# Editing a minibinder against a blue copper domain protein

Target, a blue (type 1) copper domain-containing protein from Bacteroidota: MKKYSALIIIIITSLFACTNNSNGFEKNQDKIYEPASLEASTPIDTRDTITVIASGANMSEMQFDTKLIKVPAQKQITIKLVNESTDATMPHNFVVIKNGTANDVGQAGYKHLDNAYVSPQDENVFGHTPLAQINETVYLTFTTPNAGEHQFICSYPGHWGMMKGIFITE

Starting binder, 86 residues: QKKKGPYNYSEKDLEDLHQMILAYARYTKLKLYRRVREEGLSPEEFAEAFAEFLENLSEKLEEFFEKFEEDYPEEFEKLVKLFENQ

The two are predicted to dock like this:
């Protein structure tokens, strides 16, 4: 309880600081972002519909049931998101994004309640589901991006640091 | 002692988590101030709502940090450094 007081004070104090804390550009341009290197032996999933289950009762337990989706590039597929979370404060979506853009997507979308917490003009997003409340099932039908390593997240505020994975198209 | 959850958190992942936690805190503040505006809270009502906001945010953050430290103790120390140096 008191163990985290200093950390929580730092966070609360940051809410009321009079600074324009834009995301600082990461100055590590020479450091190539290496995707999580393949579990390259993972077979391509050729199903037209891929079911993803979201679960967990709180921020520390929330998760998707997979960390890797490998599908054909440039194919129309459906992501079926089933929210099996047991806490009404755990709505979820499924958002397919450009690699390395989770923070940008999440921060751009957190004010967009009427667009499933995704900014409508976000060039980093290939597709997203509606927001699923607990016990709801929602769908994204889209054409997968060009061959490459991409990501998926839940963009609901507070979720994308825990709810994320790798979306590979080949 | 090295209790590992199922993830391998990279430095980028921890930076994302740092920003996600700040965004969560900002979102809860946004919800409070939206309520104040829409319901027209009196100063006394606002003081009560503000106290509740701080308590609830602190509880959620403590819950997250406790579990994260238990599951990812080395990564937690790195995450703390990110908050300290922001």
């Amino acid at each position: 309880m008191k163990k985290y007081s200093a950390l929580i004070i730092i966070i609360i104090t940051s809410l009321f600081a009079c600074t324009n804390n834009s995301n600082g550009f990461e100055k590590n341009q020479d450091k190539i972002y290496e995707p999580a290197s393949l579990e390259a032996s993972t077979p391509i999933d050729t199903r037209d519909t891929i079911t993803v289950i979201a679960s967990g009762a709180n921020m520390s337990e929330m998760q998707f049931d997979t960390k890797l989706i490998k599908v054909p590039a440039q194919k129309q597929i459906t992501i079926k998101l089933v929210n099996e979370s047991t806490d009404a404060t755990m709505p979820h979506n499924f958002v397919v994004i450009k690699n390395g853009t989770a923070n940008d997507v999440g921060q751009a979308g957190y004010k967009h309640l009427d667009n499933a917490y995704v900014s409508p003009q976000d060039e980093n997003v290939f597709g997203h589901t509606p927001l699923a409340q607990i016990n709801e099932t929602v769908y994204l039908t889209f054409t997968t991006p060009n061959a490459g390593e991409h990501q998926f997240i839940c963009s609901y505020p507070g979720h994308w640091g825990m709810m994320k994975g790798i979306f590979i198209t080949e | 002692q090295k209790k590992k959850g199922p993830y391998n958190y990279s430095e980028k992942d921890l930076e994302d988590l740092h920003q996600m936690i700040l965004a969560y805190a900002r979102y809860t503040k946004l919800k409070l101030y939206r309520r104040v505006r829409e319901e027209g809270l009196s100063p006394e009502e606002f003081a009560e709502a503000f106290a509740e906001f701080l308590e609830n945010l602190s509880e959620k953050l403590e819950e997250f940090f406790e579990k994260f430290e238990e599951d990812y103790p080395e990564e937690f120390e790195k995450l703390v450094k990110l908050f300290e140096n922001q």

The site combines a hydrophobic helix near the target's N-terminus (L7 to F16), a helical stretch around N103 and Y110, and the loop from Y156 to M162. Binder helices 2 and 3 meet the N-terminal helix, while helix 1 reaches all three regions. All structures and binding effects described here are computed, and none has been measured. Each step edits the best design so far, called the parent.

## Helix 1 and the sites along it

In step 1, K29L outperforms the starting design in silico and is carried forward. Binder K29 lies against target F16 and hydrogen bonds to the backbone of L15. Leucine gives up that bond but packs against both residues, plausibly suiting their nonpolar side chains. Binder M20 also gains contact with target H159.

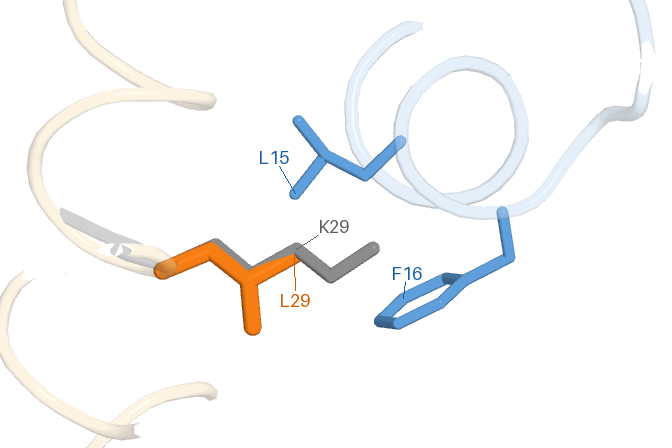
K29L beside target L15 and F16, with the old side chain gray, the new one orange and target residues blue. Only one of the repeated predictions is pictured each time, with dashes for its possible hydrogen bonds; the description keeps to bonds found in a majority of the models.

D16M, in step 2, underperforms the parent. Binder D16 forms a hydrogen bond with target N103 and a salt bridge with K164. Methionine can replace neither and finds no stable partner. The binder shifts, also losing its D13 salt bridge to target K164, which suggests that the aspartate helps hold helix 1 in place.

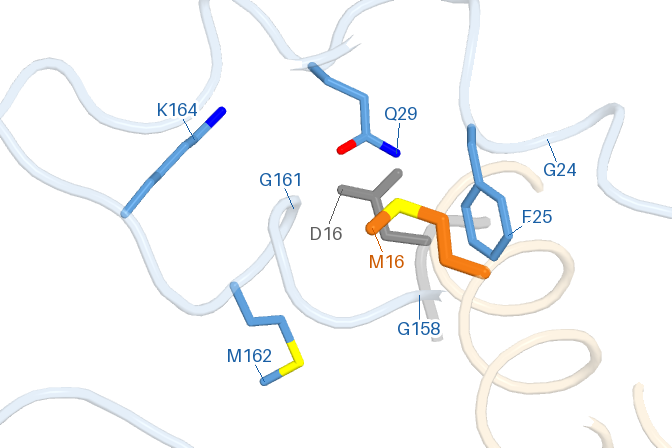
D16M with nearby target residues, including F25, G161, M162 and K164.

Step 3 tests L29P, which also underperforms. Proline only grazes target L15 and leaves F16, and binder D16 stops packing against target N103. Proline lacks the backbone NH that helical hydrogen bonding needs, so local distortion may add to the lost packing.

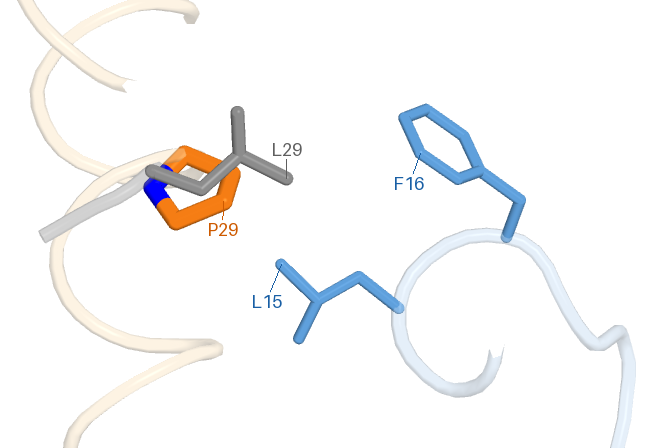
L29P beside target L15 and F16.

With M20W in step 4, the design falls below the parent in silico. Binder M20 fits along the target loop from G158 to G161. Tryptophan instead meets target I32, P35 and S41 in a shifted pose, and binder D13, D16 and L17 lose contacts. The rigid ring is probably too bulky for the space methionine fills.

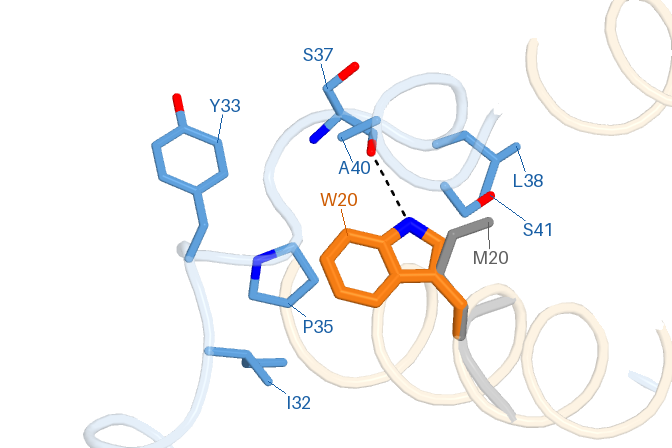
M20W near target I32, P35 and S41, with the old binder laid onto the new pose.

Step 5 introduces L30M, which outperforms the parent and is kept. Leucine, in binder helix 1, scarcely reaches target K111, whereas methionine packs against it. The longer, flexible side chain may be better able to lie along the lysine's hydrocarbon stem.

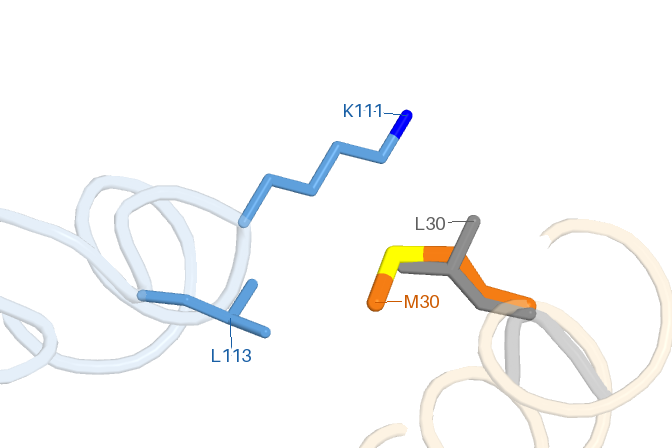
L30M beside target K111 and L113.

## The edge of helix 2

E63K underperforms in step 6. Both glutamate and lysine make only marginal contact with target S60, so the contacts do not explain the cost of this charge reversal.

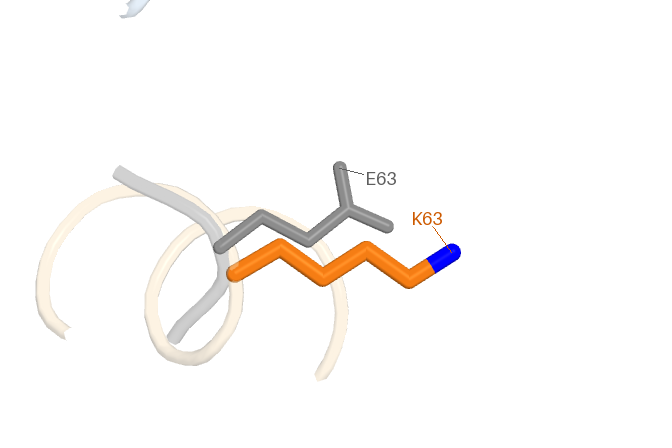
E63K, with no target residue close enough to be drawn.

## The middle of helix 1

In step 7, M20F underperforms the parent by a wide margin. Phenylalanine leaves the target's G158 to G161 loop for P35, L38, A40 and S41. The displaced binder gains contacts through its N-terminal loop but loses the D13 salt bridge and the D16 hydrogen bond. Both aromatic replacements thus move the binder, suggesting that this site needs a slender, flexible side chain.

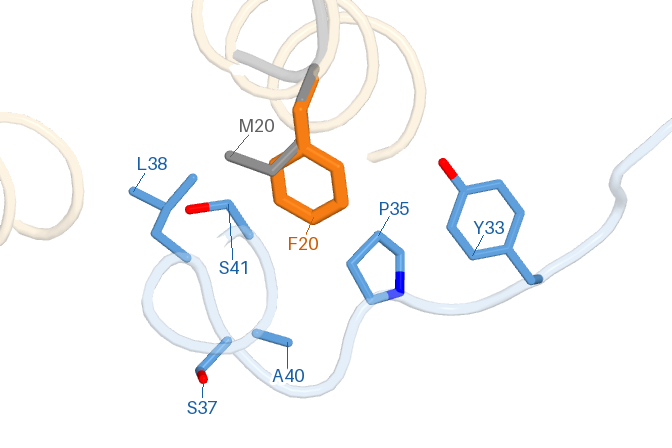
M20F near target P35, L38, A40 and S41, with the old binder laid onto the new pose.

Step 8, Q19E, yields a design that underperforms in silico. Binder Q19 packs against target F25 and N103, but glutamate retains only N103, and binder L17 loses target G161. A charge may be harder to accommodate here than a neutral amide of similar size.

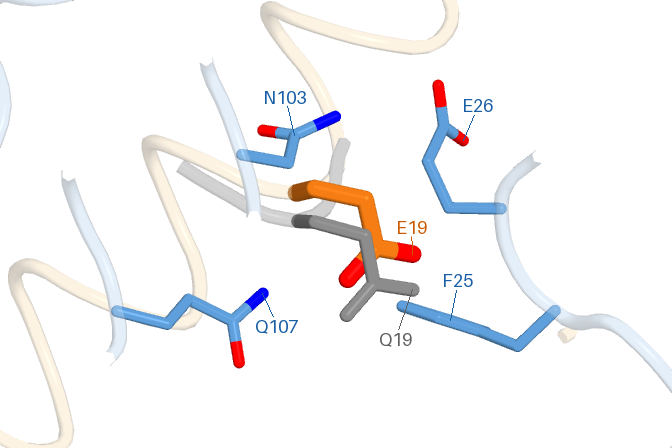
Q19E with target F25, E26, N103 and Q107.

Y27V underperforms heavily in step 9. Binder Y27 packs among target Y110, Y117 and P157 and hydrogen bonds to Y117. Valine still touches Y117 and P157 but loses Y110 and the bond, while binder R26 loses a hydrogen bond to target Q107. A short, branched side chain probably underfills this aromatic site.

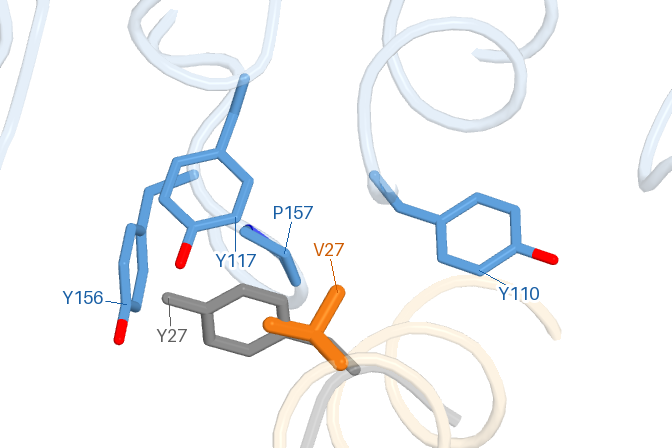
Y27V among target Y110, Y117, Y156 and P157.

In step 10, Q19G far outperforms the parent and replaces it. Glycine gives up glutamine's packing on target F25 and N103, merely brushing N103, Q107 and W160. Binder D16 loses its hydrogen bond to target N103, but the E15 backbone forms one, and binder K12 now packs against target G100 and bonds to its backbone. Glycine usually destabilizes helices, yet removing the side chain may let this one seat more closely, which glutamine and glutamate would both obstruct.

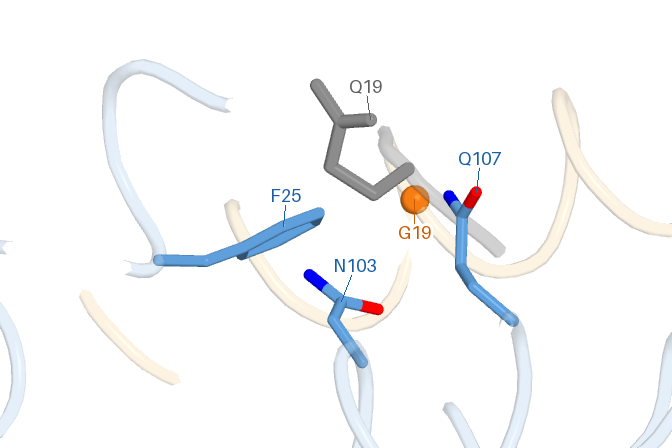
Q19G beside target F25, N103 and Q107.

## The two ends of helix 1 and the preceding loop

Step 11, the reversion L29K, performs about level with the parent, so leucine stays. Lysine regains the hydrogen bond to the backbone of target L15 and now packs against both L15 and F16. Its hydrocarbon stem apparently substitutes for leucine, and the advantage seen in step 1 may depend on the rest of the design.

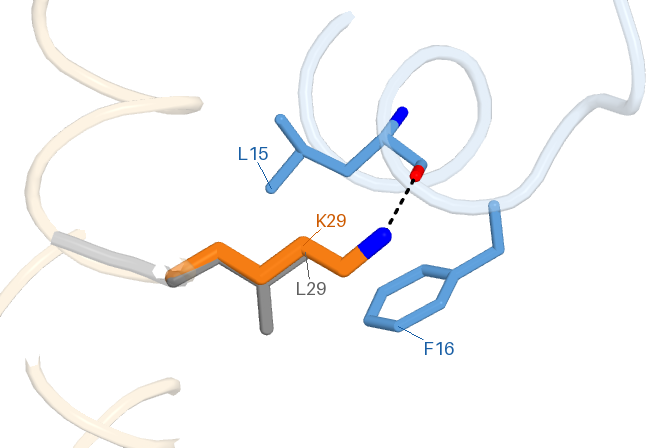
L29K beside target L15 and F16.

S10I strongly underperforms in step 12. Binder S10, just before helix 1, lightly touches target Y33, while isoleucine has no lasting contact. Binder E62 gains contacts with target M1, but binder K12 loses its bond to target G100. Serine often caps the start of a helix, and losing such a cap could explain the result.

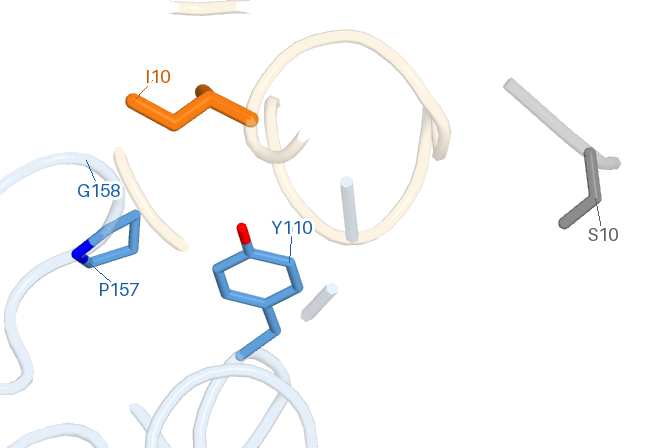
S10I with target Y110, P157 and G158, the old binder laid onto the new pose.

In step 13, E11D roughly matches the parent in silico and is not adopted. Neither acid makes a persistent target contact from this position at the start of helix 1, consistent with the shorter side chain mattering little.

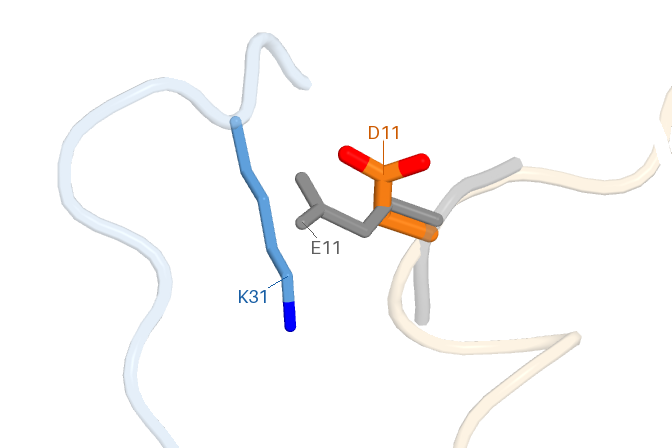
E11D near target K31.

Step 14 brings Y7F, which falls far short of the parent. Y7, in the binder's N-terminal loop, rests against target K67. Phenylalanine instead lies along target T42 to D45 in an altered pose, and binder K12 and D13 lose their links to target G100 and K164. Only a hydroxyl is removed, and no hydrogen bond to the target accounts for its apparent importance.

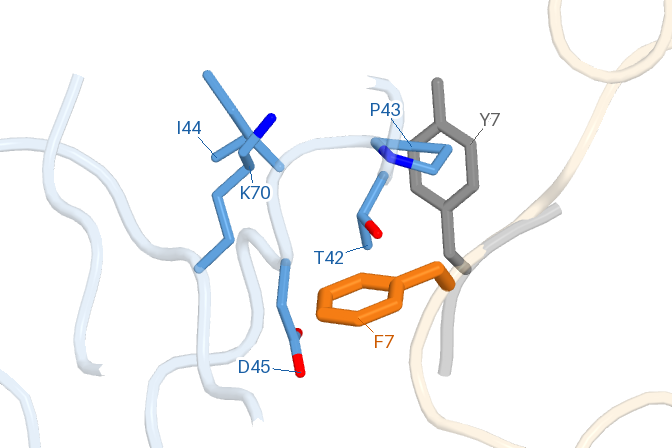
Y7F near target T42, P43, I44 and D45, with the old binder laid onto the new pose.

Y27F, in step 15, performs on a par with the parent and is not retained. Phenylalanine keeps target Y117 and P157, exchanges Y110 for Y156, and cannot hydrogen bond to Y117. Binder E15 gains a salt bridge to target K31, while binder R26 leaves target L15. Together with Y27V, this suggests that the ring matters more than the hydroxyl.

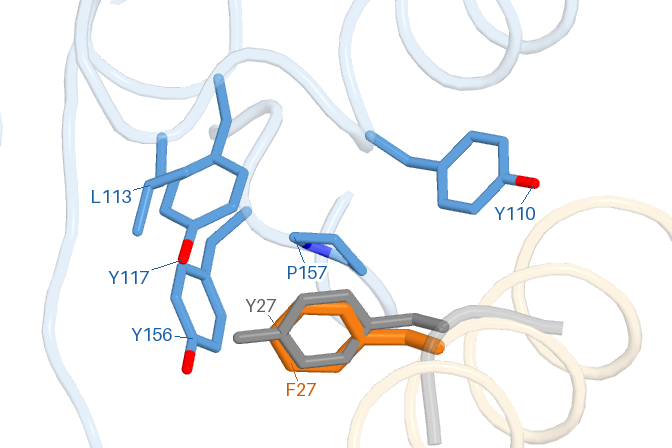
Y27F among target Y110, Y117, Y156 and P157.

## The resulting interface

The best design carries Q19G, K29L and L30M: QKKKGPYNYSEKDLEDLHGMILAYARYTLMKLYRRVREEGLSPEEFAEAFAEFLENLSEKLEEFFEKFEEDYPEEFEKLVKLFENQ

It far outperforms the starting design in silico, and its interface is predicted with confidence.

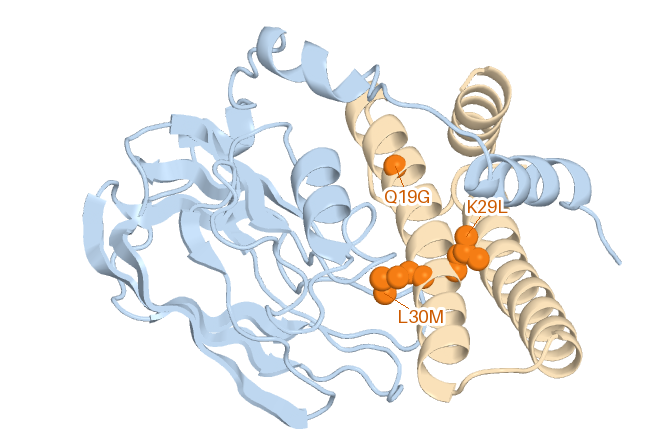
The whole final complex, with the target pale blue, the binder pale orange and side chains that differ from the start shown as orange spheres.

The predictions favor a closely seated helix 1, with glycine at binder position 19, flexible methionine at 20 against the target's G158 to G161 loop, and an aromatic ring at 27 against target Y117 and P157. Methionine at 30 reaches target K111, and either leucine or lysine at 29 covers target L15 and F16. On the polar side, binder D13 and D16 pair with target K164, while binder K12 and the E15 backbone bond to target G100 and N103. Binder F50, L54, L61, F65, F76 and F83 cover the target's hydrophobic N-terminal helix, although no edit tests their contribution.

The predictions also favor keeping binder Y7, S10 and E63, despite their modest contacts. They argue against aromatic bulk at 20, a nonpolar replacement for the acid at 16, glutamate at 19, a small side chain at 27 and proline at 29.